Designing a minibinder for a Nocardia recombinase domain protein

The target is a resolvase/invertase-type recombinase catalytic domain-containing protein from Nocardia.

Target sequence: MTRPYMAPRPLGSSLPKAVGYLRLELSGSAWEREELALLELAGQHRYDLVKTLRIGPQVWEPVSRLLIVVRRMGAEAVVTPTLDHVGAPEEVQRVCHLIVGSPGLILPRLNSFGGGR

Starting binder: QTIRERFRRDWDRYLEIIRSSESRREFADRVYDILFGPSDNYTEEEEDEIQAYVNRLRRKWEEYQRRKAA

Co-folded model of the target and the binder:
């Protein structure tokens, strides 16, 4: 490390990535506060929030739009204010974890490899 | 390349997606994967253009699904 006052990053370089997700028609005037809350939520769960996607009402199939970003960023989680933004959470859970601010929920990725049957 | 140029360049790929996609989710996923190209940072105007192309492809896919069901 060339920076003696910074803690070294773990092997693998950084915290796992998360993508924030807001539907603007639901957020209304609160979208800036919600974006800041998503940053805090990701940090609380020890994720690096690499992008927050703010989806306007013109976007068809917004979860498909979200999941393209998730895949391209290599994100392991989505953070969102409430389940209403996502709709059917299993669509996100097929790809990654879903972290919900209110109520505070972690919906894990489906089909984890840890439990053979 | 502009969004329009990518849309025109990939027209045959979109036709295949229309014929072979079995669900709205599969269709949307495949279309978005091509239309966004290497970027995921678009202005509101660019997103509106993308959605116009998505809506054109969506209408063709929905018509194709209706004809298959008949």
């Amino acid at each position: 490390m060339t920076r003696p006052y910074m803690a070294p990053r773990p092997l693998g370089s950084s915290l796992p990535k998360a993508v924030g997700y807001l539907r603007l028609e639901l957020s209304g005037s609160a979208w800036e506060r919600e974006e800041l809350a998503l940053l805090e939520l990701a940090g609380q769960h020890r994720y690096d929030l690499v992008k927050t996607l703010r989806i306007g009402p013109q976007v068809w199939e917004p979860v498909s739009r979200l999941l393209i970003v998730v895949r391209r960023m290599g994100a392991e989680a989505v953070v969102t204010p409430t389940l209403d933004h996502v709709g059917a959470p299993e669509e996100v859970q097929r790809v990654c974890h879903l972290i919900v601010g209110s109520p505070g929920l972690i919906l894990p990725r489906l089909n984890s490899f840890g439990g053979g049957r | 390349q502009t969004i329009r140029e990518r849309f025109r360049r990939d027209w045959d790929r979109y036709l295949e997606i229309i014929r072979s996609s079995e669900s709205r989710r599969e269709f949307a996923d495949r279309v978005y994967d091509i239309l966004f190209g290497p970027s995921d940072n678009y202005t509101e105007e660019e997103e509106d253009e993308i959605q116009a192309y998505v809506n054109r492809l969506r209408r063709k896919w929905e018509e194709y699904q209706r004809r298959k069901a008949a």

Every structure and outcome here is a computer prediction, and none has been measured in a laboratory.

Q: Would a binder mutant with L to A at position 35 and N to D at position 41 be preferred over the starting design, our initial reference?

A: Yes, it is predicted to bind better and becomes the reference. Position 35, in helix 2, has no lasting target contact either way. Loop residue N41 gives up its hydrogen bond to target K51. Elsewhere, binder N55 gains a hydrogen bond to the target Q58 backbone while other contacts fade, leaving the gain without a clear explanation.

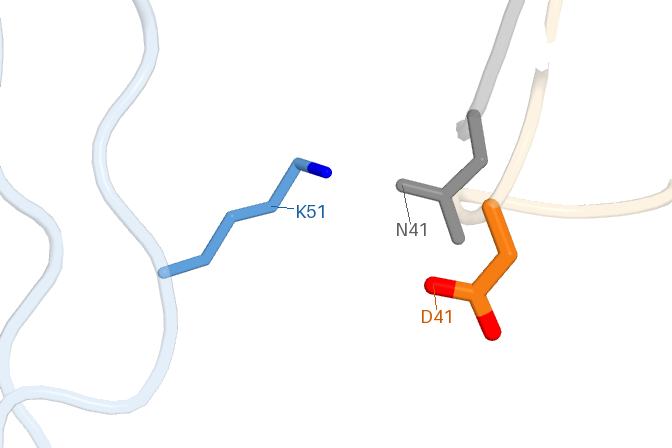
N to D at position 41 near target K51, with the old side chain gray, the new one orange and target residues blue. Throughout, dashed lines are the polar contacts of just the one model drawn; a bond that most other predictions lack is treated as absent in the text.

Q: With A to G at position 28 and N to D at position 55, should the mutant keep, gain or lose binding?

A: It is predicted to lose a great deal. A28, in helix 2, rests against target W60 and E61, whereas glycine makes only glancing contact. In helix 3, D55 loses the hydrogen bond to the target Q58 backbone, probably because aspartate cannot donate one. Binder Y32 also loses its bond to the target W60 backbone.

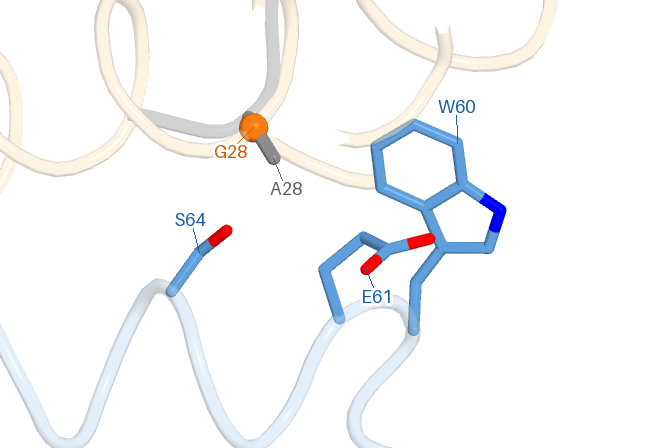
A to G at position 28, with target W60, E61 and S64.

Q: Do R to P at position 24 and R to K at position 58 improve the fit?

A: No, predicted binding is about unchanged, and the reference stays. Proline, early in helix 2, gives up R24's salt bridge to target E61 and most of its contact with target W60. In helix 3, lysine lies against that tryptophan as arginine does. The salt bridge seems dispensable.

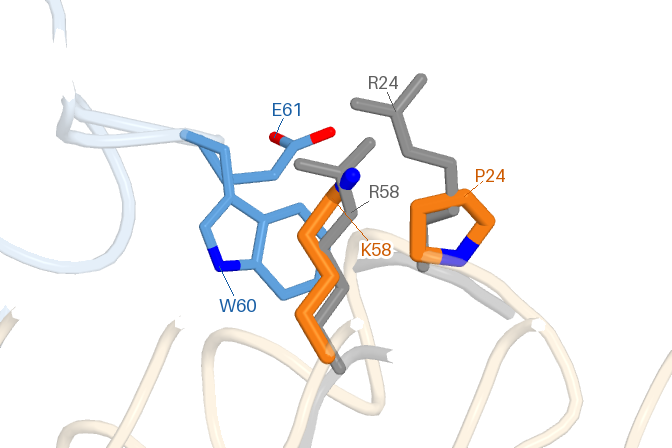
R to P at position 24 and R to K at position 58, with target W60 and E61.

Q: Up, down or flat: binding after R to H at position 24 and F to P at position 27?

A: Sharply down in the prediction. Both original residues touch target W60, and the mutant has no reliable modelled placement. Since position 24 tolerates even proline, suspicion falls on position 27, where proline removes an aromatic ring and may distort helix 2.

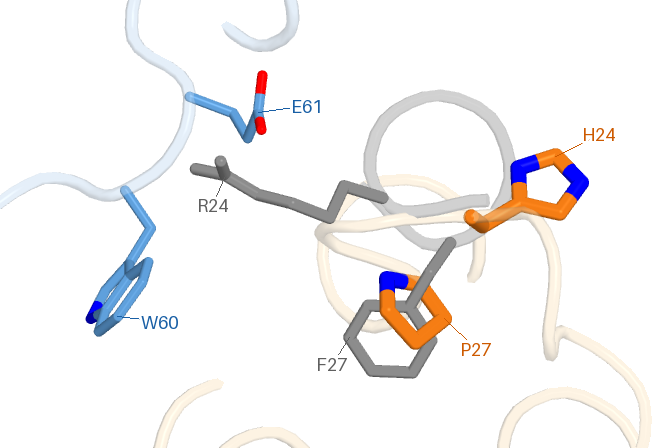
R to H at position 24 and F to P at position 27, with target W60 and E61.

Q: In what direction, if any, would Y to F at position 32 and N to S at position 55 move binding?

A: Far downward, by prediction. In helix 2, phenylalanine still lies against target W60, S64 and R65, but lacks the hydroxyl that lets tyrosine bond to the target W60 backbone. S55 loses the bond to the target Q58 backbone. Both bonds may matter, though their effects cannot be separated.

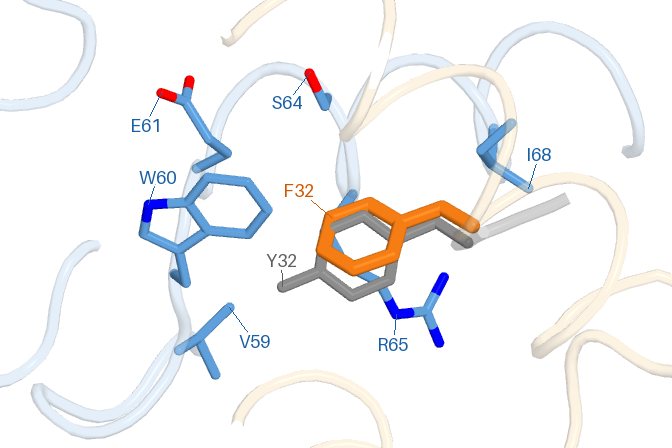
Y to F at position 32, with target W60, E61, S64 and R65.

Q: Answer with up, down or flat: how do R to N at position 24 and Y to T at position 32 affect binding?

A: Predicted binding goes far down. N24 still touches target W60 but has no salt bridge. T32 meets target S64, R65 and I68, yet seems too short to reach the W60 backbone, and binder N55 loses its hydrogen bond too. Losing tyrosine is the likelier cause.

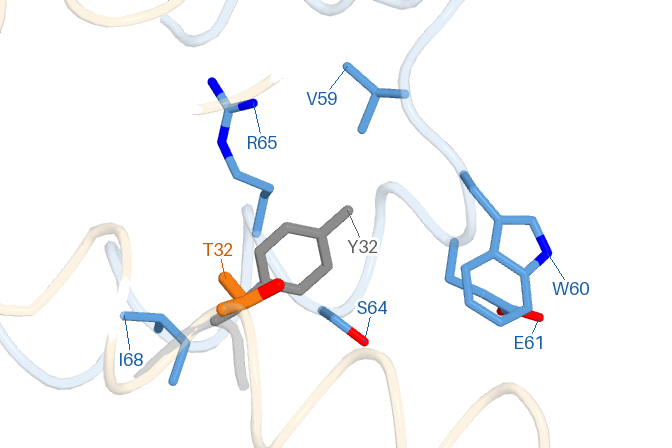
Y to T at position 32, with target W60, S64, R65 and I68.

Q: Would a mutant with F to Y at position 27 and F to N at position 36 be preferred over the reference?

A: No, the reference is predicted to bind far better. These helix 2 phenylalanines cover target W60 and R65, respectively. The edits add polarity at both sites and remove a ring at 36, but the mutant's placement is too uncertain to show which matters.

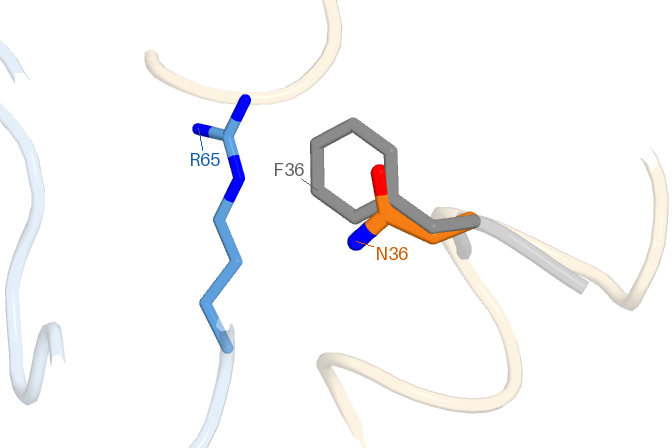
F to N at position 36 beside target R65, overlaid on the reference pose.

Q: Is a mutant with Y to D at position 32 and F to E at position 36 expected to keep, gain or lose binding?

A: It is expected to lose heavily, and no dependable complex emerges. Acids might seem suited to target R65, but they replace the rings lying against it. This patch appears to need broad contact more than opposite charge.

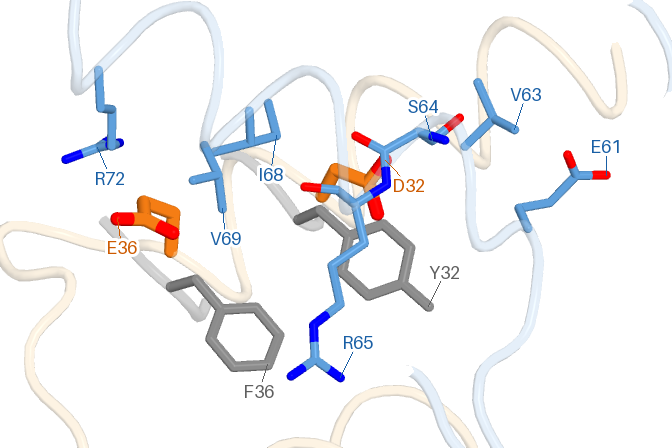
Y to D at position 32 and F to E at position 36 near target S64, R65 and I68, overlaid on the reference pose.

Q: Do R to I at position 25 and A to P at position 28 improve complementarity?

A: No, modelled binding worsens greatly. R25, in helix 2, bonds to target S64 and pairs with target E91, despite the like charge of target R94 nearby. Isoleucine trades these for contact with target R117. P28 still meets target W60 and E61 but may strain the helix, and binder R24 slips off that tryptophan.

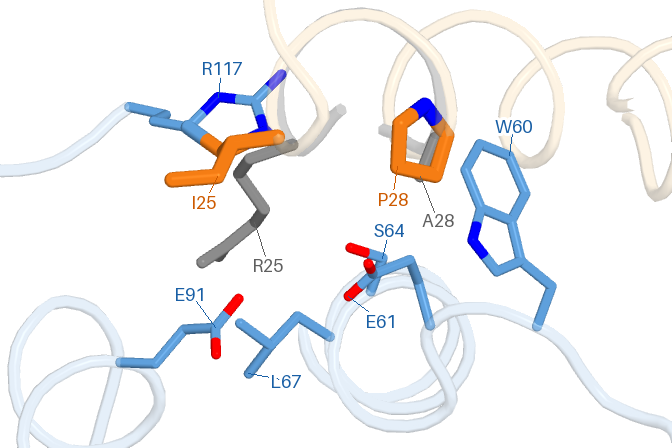
R to I at position 25 and A to P at position 28, with target W60, E61, S64, E91 and R117.

Q: Up, down or flat: binding after F to I at position 27 and E to Q at position 47?

A: Down, as modelled. Isoleucine still touches target W60, though without a flat ring. In helix 3, E47's salt bridge to target R65 becomes a neutral hydrogen bond. Either edit could weaken the interface.

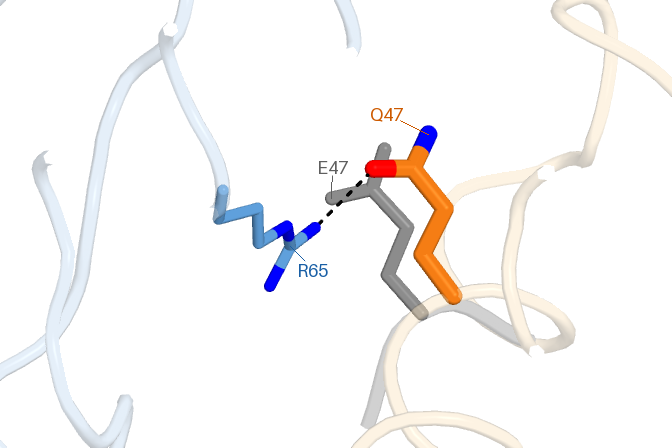
E to Q at position 47, with target R65.

Q: Which way, if at all, would F to H at position 27 and F to M at position 36 move binding?

A: Steeply downward in the prediction, with no trustworthy placement. Histidine is smaller and more polar than the ring against target W60, and methionine is more flexible than the ring against target R65. At least one site seems to need phenylalanine's particular shape or character.

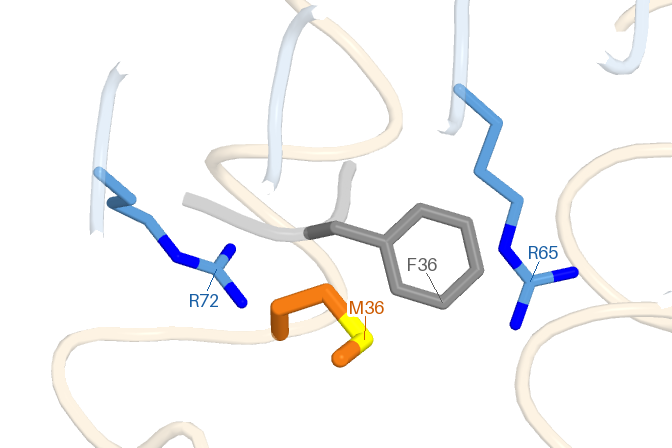
F to M at position 36, with target R65 and R72.

Q: Is binding up, down or flat with G to V at position 37 and Q to A at position 51?

A: It is predicted to go down. Loop position 37 keeps its backbone hydrogen bond to target R72. In helix 3, Q51 touches target V59 and bonds to target R65, whereas alanine only grazes target Q58. That lost reach is a plausible cause, though valine may also constrain the loop.

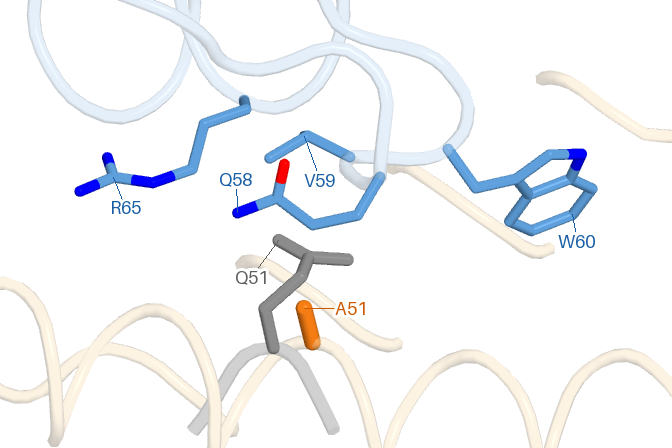
Q to A at position 51, with target Q58, V59, W60 and R65.

Q: Would a mutant with W to R at position 11 and D to Q at position 40 be preferred over the reference?

A: Yes, it is predicted to bind better and becomes the reference. Position 11, in helix 1, makes no regular target contact. Loop residue Q40 keeps a backbone hydrogen bond to target K51 and also reaches target V69, R72 and M73, which may explain the gain. Binder D29 gains a backbone bond with target S64 as binder R25 loses its bond there.

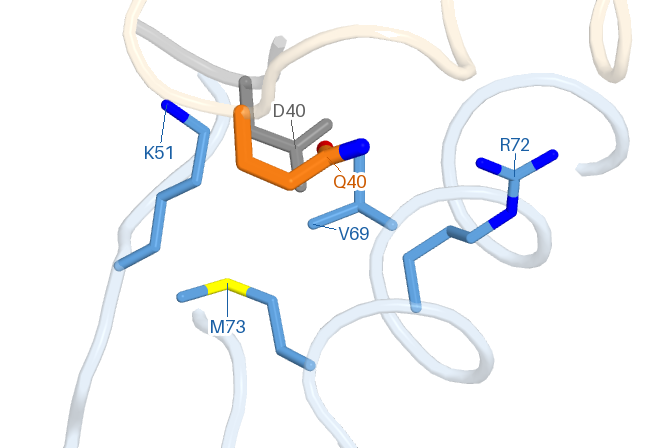
D to Q at position 40, with target K51, V69, R72 and M73.

Q: With I to G at position 34 and P to G at position 38, should the mutant keep, gain or lose binding?

A: It is predicted to gain, and becomes the reference. Position 34, in helix 2, stays clear of the target, and loop position 38 only brushes target R72 either way. Binder Y32 picks up contact with target W60, while binder D29, D33 and Q40 lose polar links. Added flexibility may help the binder settle, but the contacts offer no clear reason.

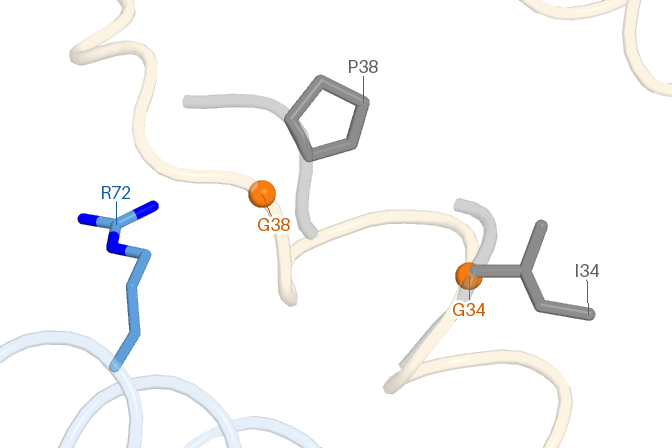
P to G at position 38 and I to G at position 34, with target R72.

Q: Do F to I at position 27 and D to Q at position 33 improve the fit?

A: No, predicted binding worsens. I27 still meets target W60, and position 33, in helix 2, still meets target I68. Binder V54 gains contact with the tryptophan as binder R24 loses it. Both mutants carrying I27 fall behind, suggesting a preference for phenylalanine.

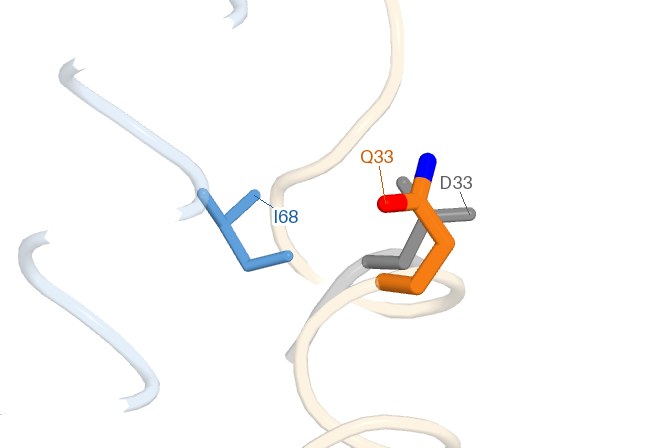
D to Q at position 33, with target I68.

Q: Up, down or flat: binding after R to A at position 25 and A to E at position 28?

A: Far down by prediction, with no credible placement. Alanine cannot form R25's salt bridge to target E91. Glutamate at 28 probably crowds target W60 and puts negative charge beside target E61.

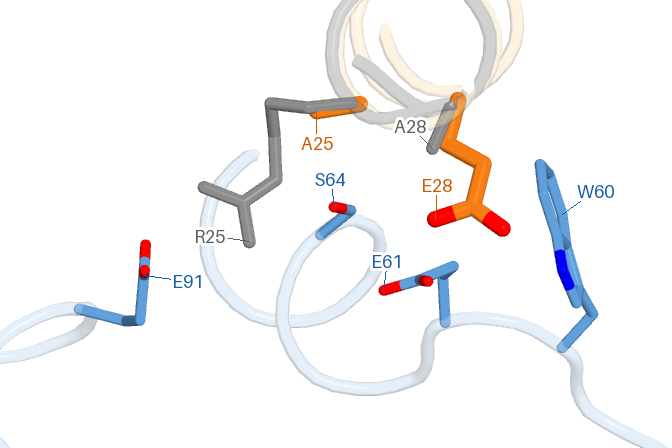
A to E at position 28 and R to A at position 25 near target W60, E61 and E91, overlaid on the reference pose.

The best design carries R11, G34, A35, G38, Q40 and D41. It is predicted to bind far better than the start, with a confidently modelled interface.

Final binder: QTIRERFRRDRDRYLEIIRSSESRREFADRVYDGAFGGSQDYTEEEEDEIQAYVNRLRRKWEEYQRRKAA

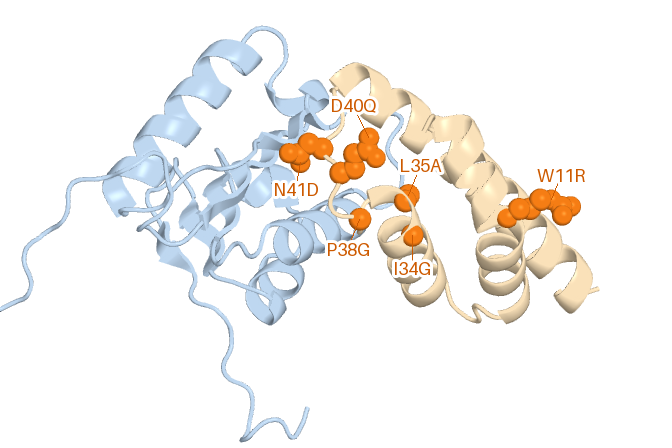
The final complex, with the target pale blue, the binder pale orange and side chains that differ from the start as orange spheres.

Because edits come in pairs, individual preferences are inferences. The predictions favor surrounding target W60 with a phenylalanine ring at binder position 27, a small alanine at 28 and a tyrosine at 32 that bonds to its backbone. Target R65 appears to want the binder's aromatic F36, acidic E47 and long, polar Q51. Binder R25 supplies a positive partner for target E91, and binder N55 a hydrogen bond donor for the target Q58 backbone.

Binder positions 24 and 58 tolerate some change, and the gains come from edits in the loop or at positions without steady target contact. The predictions argue against replacing the aromatic residues at 27, 32 and 36, putting proline at 27 or 28, trading A28 for glycine or an acid, and removing the polar contacts at 25, 47, 51 and 55.